Swapping residues in an antibody Fv against a YCII-related protein

The starting design was an antibody Fv modelled against a YCII-related domain-containing protein from Alphaproteobacteria, with its heavy-chain loops lying across a target helix and a nearby strand.

Target sequence: MHYALLIHEPEAESYPDGESGQAWLDILAAHTAYGQEMGAAGVFVGGAGLKRTDAATTVRVTPQGRTVHDGPYAETREQLGGLYMIDVPDLDAAIEWAKKLPIARTGSIEIRPMLPPPPQG

Starting design: VH: EVQLVESGAEVKKPGSSVKVSCKASGGTFGSFLISWVRQAPGQGLEWMGGIFSFFDYTNYAQKFQGRVTITADRSTSTVYMELSGLRSEDTAVYYCARLAFIDKVFVMDLWGRGTLVTVSS VL: QSVLTQPPSASGTPGQRVTISCSGSSSNIGKIDAYWYQQLPGTAPKLLIYRDDERASGVPDRFSGSKSGTSASLAISGLRSEDEADYYCATQKPGSINEVFGGGTKLTVL

A model of the two together, with the target as the first chain:
Amino acid sequence: MHYALLIHEPEAESYPDGESGQAWLDILAAHTAYGQEMGAAGVFVGGAGLKRTDAATTVRVTPQGRTVHDGPYAETREQLGGLYMIDVPDLDAAIEWAKKLPIARTGSIEIRPMLPPPPQG
Amino acid sequence: EVQLVESGAEVKKPGSSVKVSCKASGGTFGSFLISWVRQAPGQGLEWMGGIFSFFDYTNYAQKFQGRVTITADRSTSTVYMELSGLRSEDTAVYYCARLAFIDKVFVMDLWGRGTLVTVSS
Amino acid sequence: QSVLTQPPSASGTPGQRVTISCSGSSSNIGKIDAYWYQQLPGTAPKLLIYRDDERASGVPDRFSGSKSGTSASLAISGLRSEDEADYYCATQKPGSINEVFGGGTKLTVL
């Protein structure tokens, strides 16, 4: 069964020196190791790290049409910084993987079951 | 198994640039970490820099900062190293190496065969 | 930032035990894991030892690594002619991709 692990961290507090700081280098290494562990266990489906919110662009859809805005969809305490997609037997297995997911300081890993693919699986 | 296939030998003039490729083949890639190490004739090994391909994030040895650029093309599983402002002392074999997470550490467990770059007038 | 010092050469006869040293400092070998690489003539380096004393996959048990204080050692027992190669020690900080190599030791087998 496929689950998304959505990674939320307070990016400014977690990475105070940005993408050139030691905290950033440490978390890149930790996630690389985590991804290799998932691959070895056969549970890795996909994933991506995301740039910080100052690189985000938002398209809003309203009855009046579509508009483009710089920045993330909302200002929040924790920001979406990346995701993994995994294939595990059940939610309990997904929780165990989420418990091992690298977080620099504080954060939340939201576990969301994925919709089945369009062709019958 | 996975192999790292480097591009062929090159002869370059002083002041020009060289771009060496390193293609991973024969395996599945979630995330991978590639380093570049060079060896001048009769000399030892010298680390130049590396890339966390999943994040498109690079770190360079101070000696090469400003002259080396490492990039990745995930669609072709290829990493590139470009060295600019070539001098005769840049004549060397250029290796790419994968770092894998084994027993809680990263190790260079897989090396390309090396690319000879000769800089002469 | 520390320099790793190896003897530039070593030699032995078939069947002997040979030891190659790697001298560092308290800031590297003294607290960071040591690695050993073999480079046969005309080939790429090959990992022999990681984490001071762990053999990489496929490495014969006649190769062994050890560390004492600020010095690491590679020992080769039952020396064979095919062991004639350059040997490099190295250190790598955990969580870093920055590797520091020793100057290398050319091993000659008589």

HC and LC mark the binder's heavy and light chains, numbered sequentially rather than by an antibody scheme. All structures and binding effects here were predicted, and experiments might show otherwise.

In CDR-H2, HC Phe52, Phe55 and Tyr57 gathered around target Leu28, while HC Phe54 lay against target Gly47 and Ala48 in the strand. CDR-H3 met the helix between target Ala29 and Gln36. Each round altered the current lead, the best design up to that point.

Round 1. HC Phe101→Glu replaced a residue that rested on target Ala33 and hydrogen-bonded through its backbone to target Gln36. The variant's predicted grip on the target loosened, and the starting design was kept. The variant could not be placed reliably, but a carboxylate plausibly suited the small nonpolar alanine poorly.

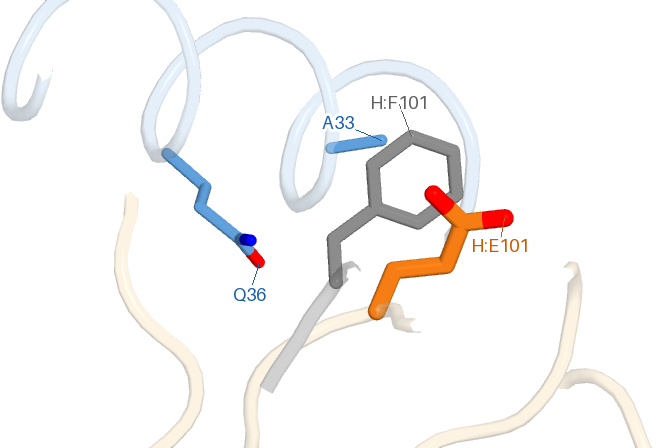
HC Phe101→Glu beside target Ala33 and Gln36, with the old side chain gray, the new one orange and target residues blue. Dashes in these pictures mark polar contacts in a single prediction; only those that persist from model to model count as bonds in the text.

Round 2. The swaps were HC Ser31→Leu + HC Phe101→Ala + LC Ile29→Leu. The serine had grazed target Thr32 and Gln36, the phenylalanine had met target Ala33 and Gln36, and the isoleucine had no lasting contact. The set was a predicted gain for binding and became the current lead. HC Leu31 nestled against target Gly35, Phe44 and Tyr84, HC Ala101 met target Ala29 and Thr32, and LC Leu29 stayed unengaged. Elsewhere, HC Thr28 reached target Phe44 and HC Lys104 reached target Asp26, while HC Tyr57 lost its hydrogen bond to target Glu19. Covering an aromatic patch with leucine probably helped, although no swap was tested alone.

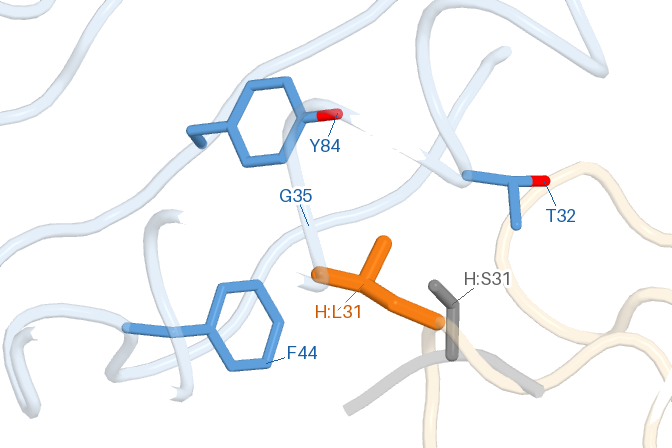
HC Ser31→Leu with target Thr32, Gly35, Phe44 and Tyr84.

Round 3. HC Tyr57→Ile removed a ring lying against target Trp24 and Leu28. With this swap, the binder's modelled hold loosened sharply, and the current lead stood. No dependable pose emerged, but a shorter, branched side chain presumably could not replace tyrosine's broad face.

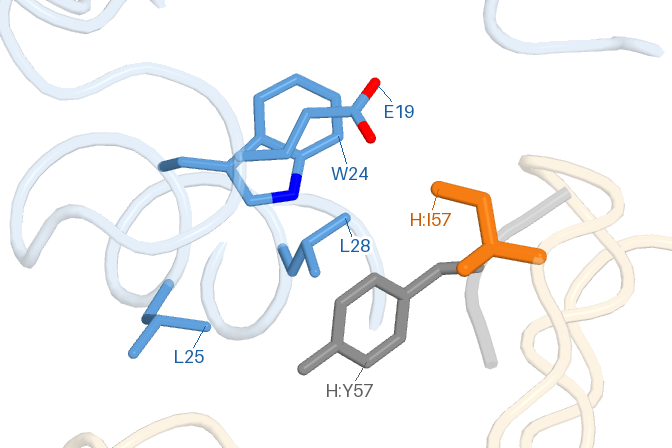
HC Tyr57→Ile with target Glu19, Trp24, Leu25 and Leu28.

Round 4. HC Phe55→Met + HC Ala101→Thr + HC Phe106→Met changed two loops. HC Phe55 had touched target Trp24, Leu28, His31 and Gly49, while the other two together covered target Leu28, Ala29 and Thr32. The variant's computed grip weakened greatly, and it was dropped. Its placement was uncertain. Trading rigid rings for flexible chains may have cost packing, though the threonine could also have contributed.

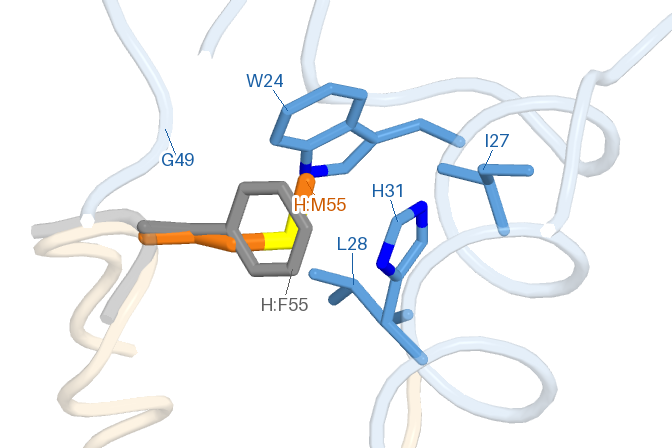
HC Phe55→Met, laid onto the earlier design's pose, with target Trp24, Ile27, Leu28, His31 and Gly49.

Round 5. HC Ala100→Ile enlarged a residue that only brushed target Gln36. The swap was a computed gain for binding and joined the current lead. The isoleucine packed against that glutamine, while HC Ala101 lost touch with target Thr32. The added bulk probably bridged a gap that a methyl group left open.

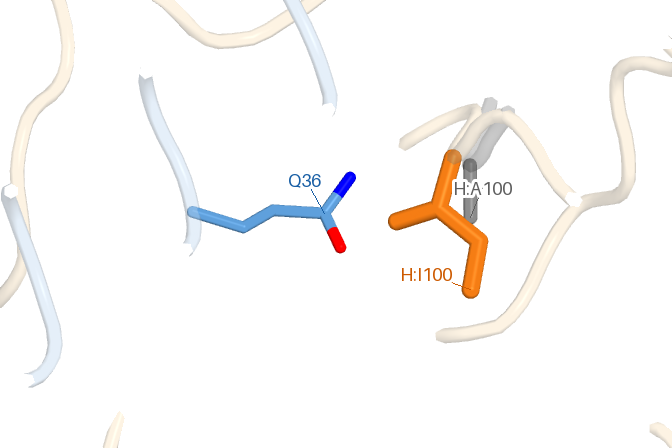
HC Ala100→Ile with target Gln36.

Round 6. HC Leu99→Ile altered a residue with no stable target contact in the current lead. The binder's predicted hold loosened, so leucine stayed. The isoleucine skimmed target Thr32, but HC Phe52 left that residue, and HC Lys104 lost its packing and salt bridge with target Asp26. Branching nearer the backbone may have shifted the loop in this setting.

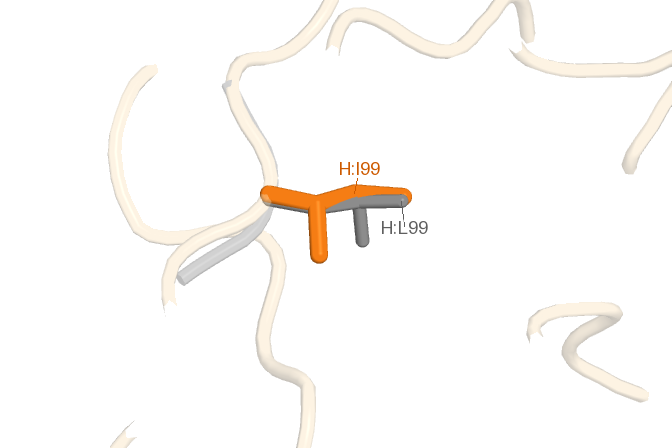
HC Leu99→Ile, with no target residue near enough to draw.

Round 7. In HC Phe32→Leu + HC Lys104→Gly + HC Met108→Ile, only the lysine had engaged the target, through packing and a salt bridge at target Asp26. The variant's modelled grip tightened greatly, making it the current lead. HC Leu32 grazed target Thr32, and the other new residues made no lasting contact. However, HC Thr28 now hydrogen-bonded to the backbone of target Gly35, while HC Leu31 added packing on target His31 and a backbone hydrogen bond to target Thr32. The swaps seemed to act indirectly, perhaps by letting CDR-H1 settle closer, and their shares could not be separated.

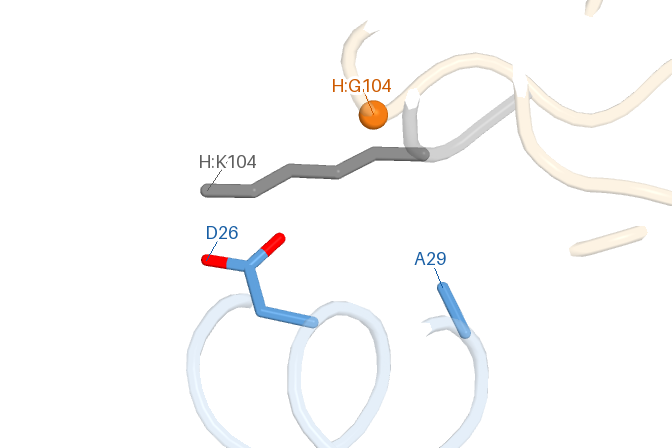
HC Lys104→Gly with target Asp26 and Ala29.

Round 8. HC Ser53→Ile + LC Ile32→Phe + LC Ser96→Thr changed residues whose only contact was a light touch of LC Ser96 on target Leu25. The set was a large predicted loss for binding and was discarded. The swapped positions gained no contacts. CDR-H3 gained some along the helix, while the CDR-H1 contacts added in round 7 vanished. This suggested a shifted pose without identifying the cause.

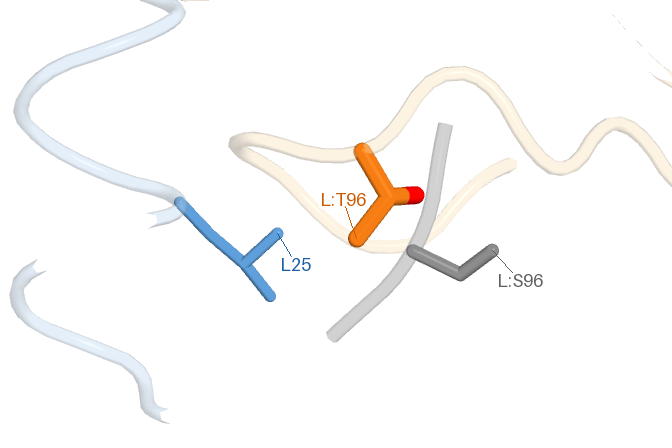
LC Ser96→Thr with target Leu25, the old binder laid onto the new pose.

Round 9. In LC Ala56→Pro + LC Gln92→Leu + LC Ser96→Thr, only the serine had reached the target, faintly, at Leu25. With these swaps, the computed hold loosened, and the current lead remained. The threonine kept that faint touch, and HC Tyr57 slipped off target Glu19. Such small contact changes did not clearly explain the result.

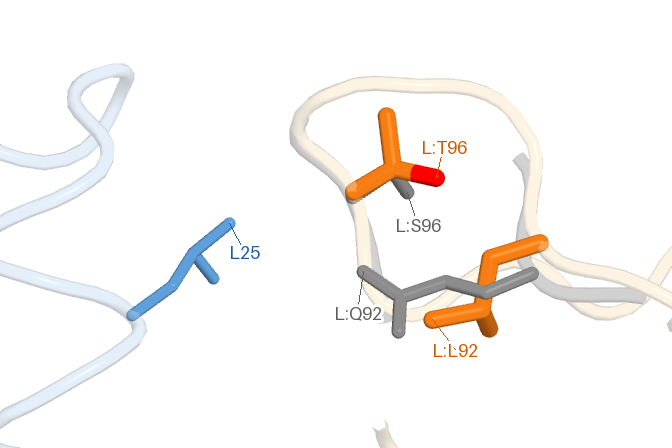
LC Ser96→Thr + LC Gln92→Leu with target Leu25.

Round 10. LC Ile97→Thr replaced another residue at the fringe of target Leu25. The variant's predicted grip slackened markedly, and isoleucine was retained. The threonine brushed target Leu25 and Leu28, CDR-H3 gained packing, and the CDR-H1 contacts from round 7 again disappeared. A hydroxyl may have suited this leucine-rich edge poorly, though the direct contacts hardly explained so large an effect.

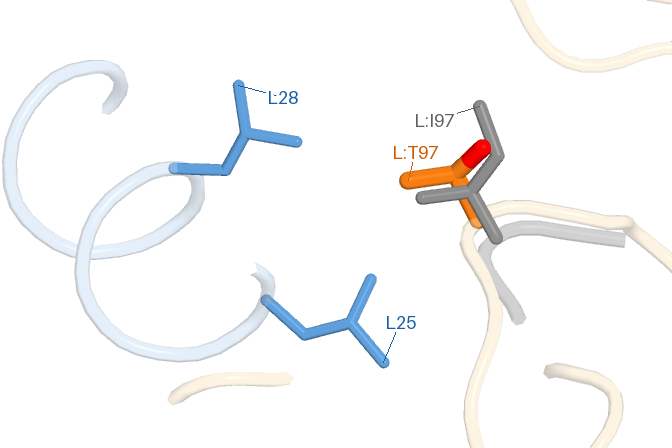
LC Ile97→Thr with target Leu25 and Leu28.

Round 11. HC Leu33→Ala + HC Leu99→Ile + LC Lys93→Glu included one contacting residue, HC Leu33, which leaned on target Leu28. The set was predicted to be roughly binding-neutral and was not adopted. HC Ala33 lost that contact, and HC Ile99 grazed target Thr32. The CDR-H1 contacts from round 7 were lost too, so their absence did not always carry a penalty. New contacts from HC Ile100 and Ala101, including the latter's backbone hydrogen bond to target Gln36, may have compensated.

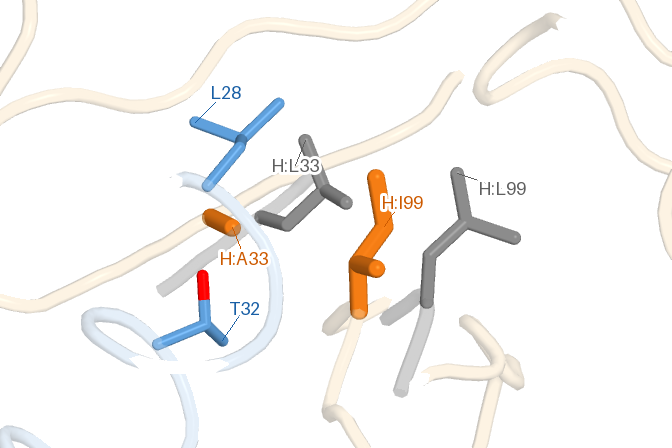
HC Leu33→Ala + HC Leu99→Ile with target Leu28 and Thr32.

Round 12. HC Phe52→Tyr + HC Phe54→Leu + HC Phe55→Leu altered rings that together spanned the target helix from Trp24 to Thr32 and the target strands at Gly47 to Gly49 and Tyr84. The combination was a modelled loss for binding and was set aside. HC Tyr52 kept only target Leu28, and HC Leu55 scarcely reached target Leu28 and Gly49. HC Leu54 retained target Gly47 and a backbone-to-backbone hydrogen bond with target Gly49. Flat rings probably covered this glycine-rich surface better than leucines could, though the tyrosine's part was unresolved.

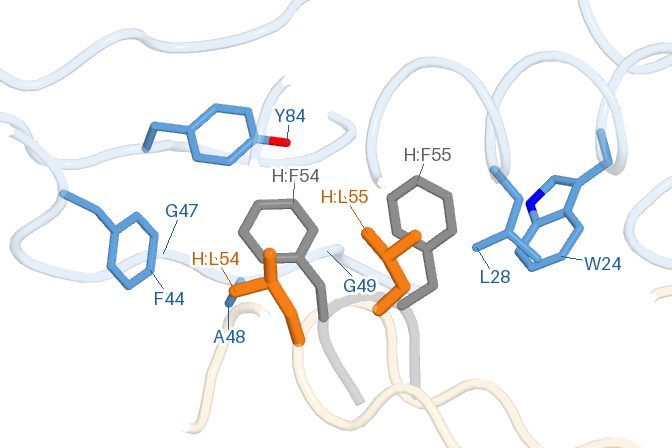
HC Phe54→Leu + HC Phe55→Leu with target Trp24, Leu28, Phe44, Gly47 to Gly49 and Tyr84.

Round 13. HC Thr28→Asn + HC Leu31→Met + HC Leu32→Gly changed the stretch that met target His31, Thr32, Gly35, Phe44 and Tyr84. With these swaps, the expected hold loosened greatly, and the current lead stood. HC Asn28 still touched target Phe44 but lacked the hydrogen bond to target Gly35, while HC Met31 and Gly32 had no stable contacts. Added flexibility may have unseated the loop.

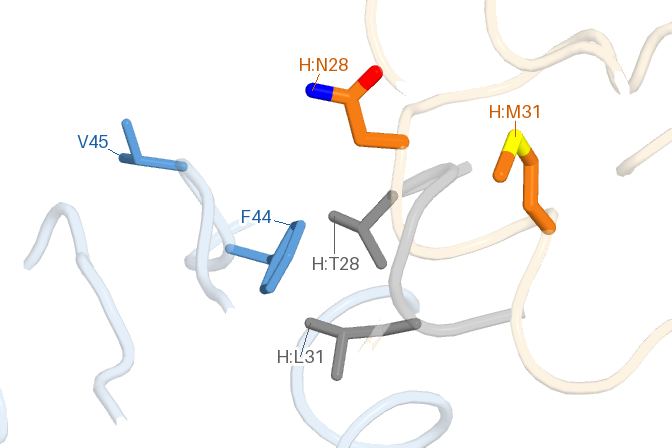
HC Leu31→Met + HC Thr28→Asn with target Phe44 and Val45, the old binder laid onto the new pose.

Round 14. The swaps were HC Leu31→Tyr + HC Arg98→Asn + HC Ala101→Ser. The leucine had sat among target His31, Gly35, Phe44 and Tyr84, the arginine had brushed target Gln36, and the alanine had rested on target Ala29. The variant's predicted grip loosened sharply, and it was rejected. HC Tyr31 and Ser101 both hydrogen-bonded to the target helix backbone, but the tyrosine no longer packed on target His31 or Tyr84. The new bonds perhaps failed to repay the cost of stripping water from hydroxyls, and removing the arginine may also have mattered.

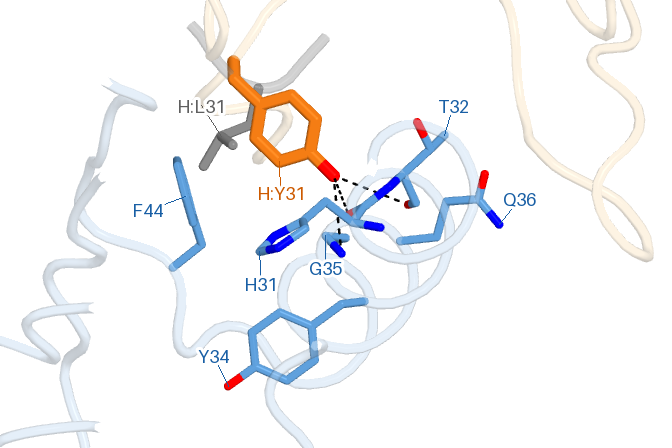
HC Leu31→Tyr with target His31, Thr32, Tyr34, Gly35, Gln36 and Phe44, the old binder laid onto the new pose.

The best design was the lead from round 7, carrying HC Ser31→Leu + HC Phe32→Leu + HC Ala100→Ile + HC Phe101→Ala + HC Lys104→Gly + HC Met108→Ile + LC Ile29→Leu. It was predicted to bind far better than the start, through a confidently modelled interface.

Final design: VH: EVQLVESGAEVKKPGSSVKVSCKASGGTFGLLLISWVRQAPGQGLEWMGGIFSFFDYTNYAQKFQGRVTITADRSTSTVYMELSGLRSEDTAVYYCARLIAIDGVFVIDLWGRGTLVTVSS VL: QSVLTQPPSASGTPGQRVTISCSGSSSNLGKIDAYWYQQLPGTAPKLLIYRDDERASGVPDRFSGSKSGTSASLAISGLRSEDEADYYCATQKPGSINEVFGGGTKLTVL

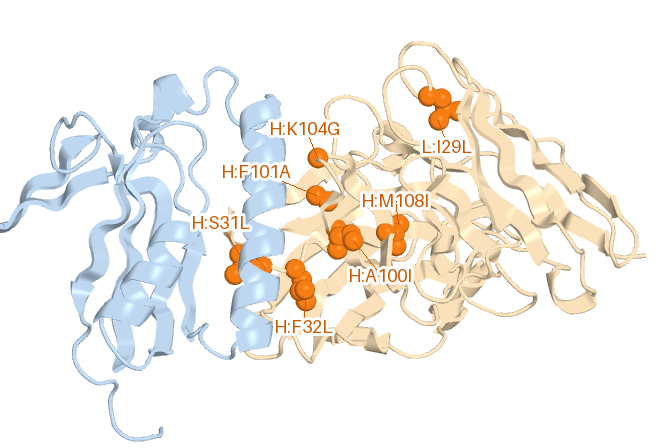
The final complex, with the target pale blue, the binder pale orange and side chains that differ from the start as orange spheres.

Against this target, the predictions favored broad nonpolar coverage by the heavy chain. Aromatic rings at HC 52, 55, 57 and 106 surrounded target Leu28, and HC Phe54 covered the strand. Leucine suited HC 31 beside target Phe44 and Tyr84, and a small alanine sufficed at HC 101. Polar anchors joined HC Thr28 and Arg74 to the backbones of target Gly35 and Gly47, respectively, and HC Asp56 to target Lys51 by a salt bridge. Isoleucine was favored at HC 100 and LC 97 despite little direct contact in the final pose, as was the combination of HC Leu32, Gly104 and Ile108. The predictions disfavored trading the CDR-H2 rings for nonaromatic chains, glutamate at HC 101, threonine at LC 97, isoleucine alone at HC 99, and the combinations that replaced HC Leu31.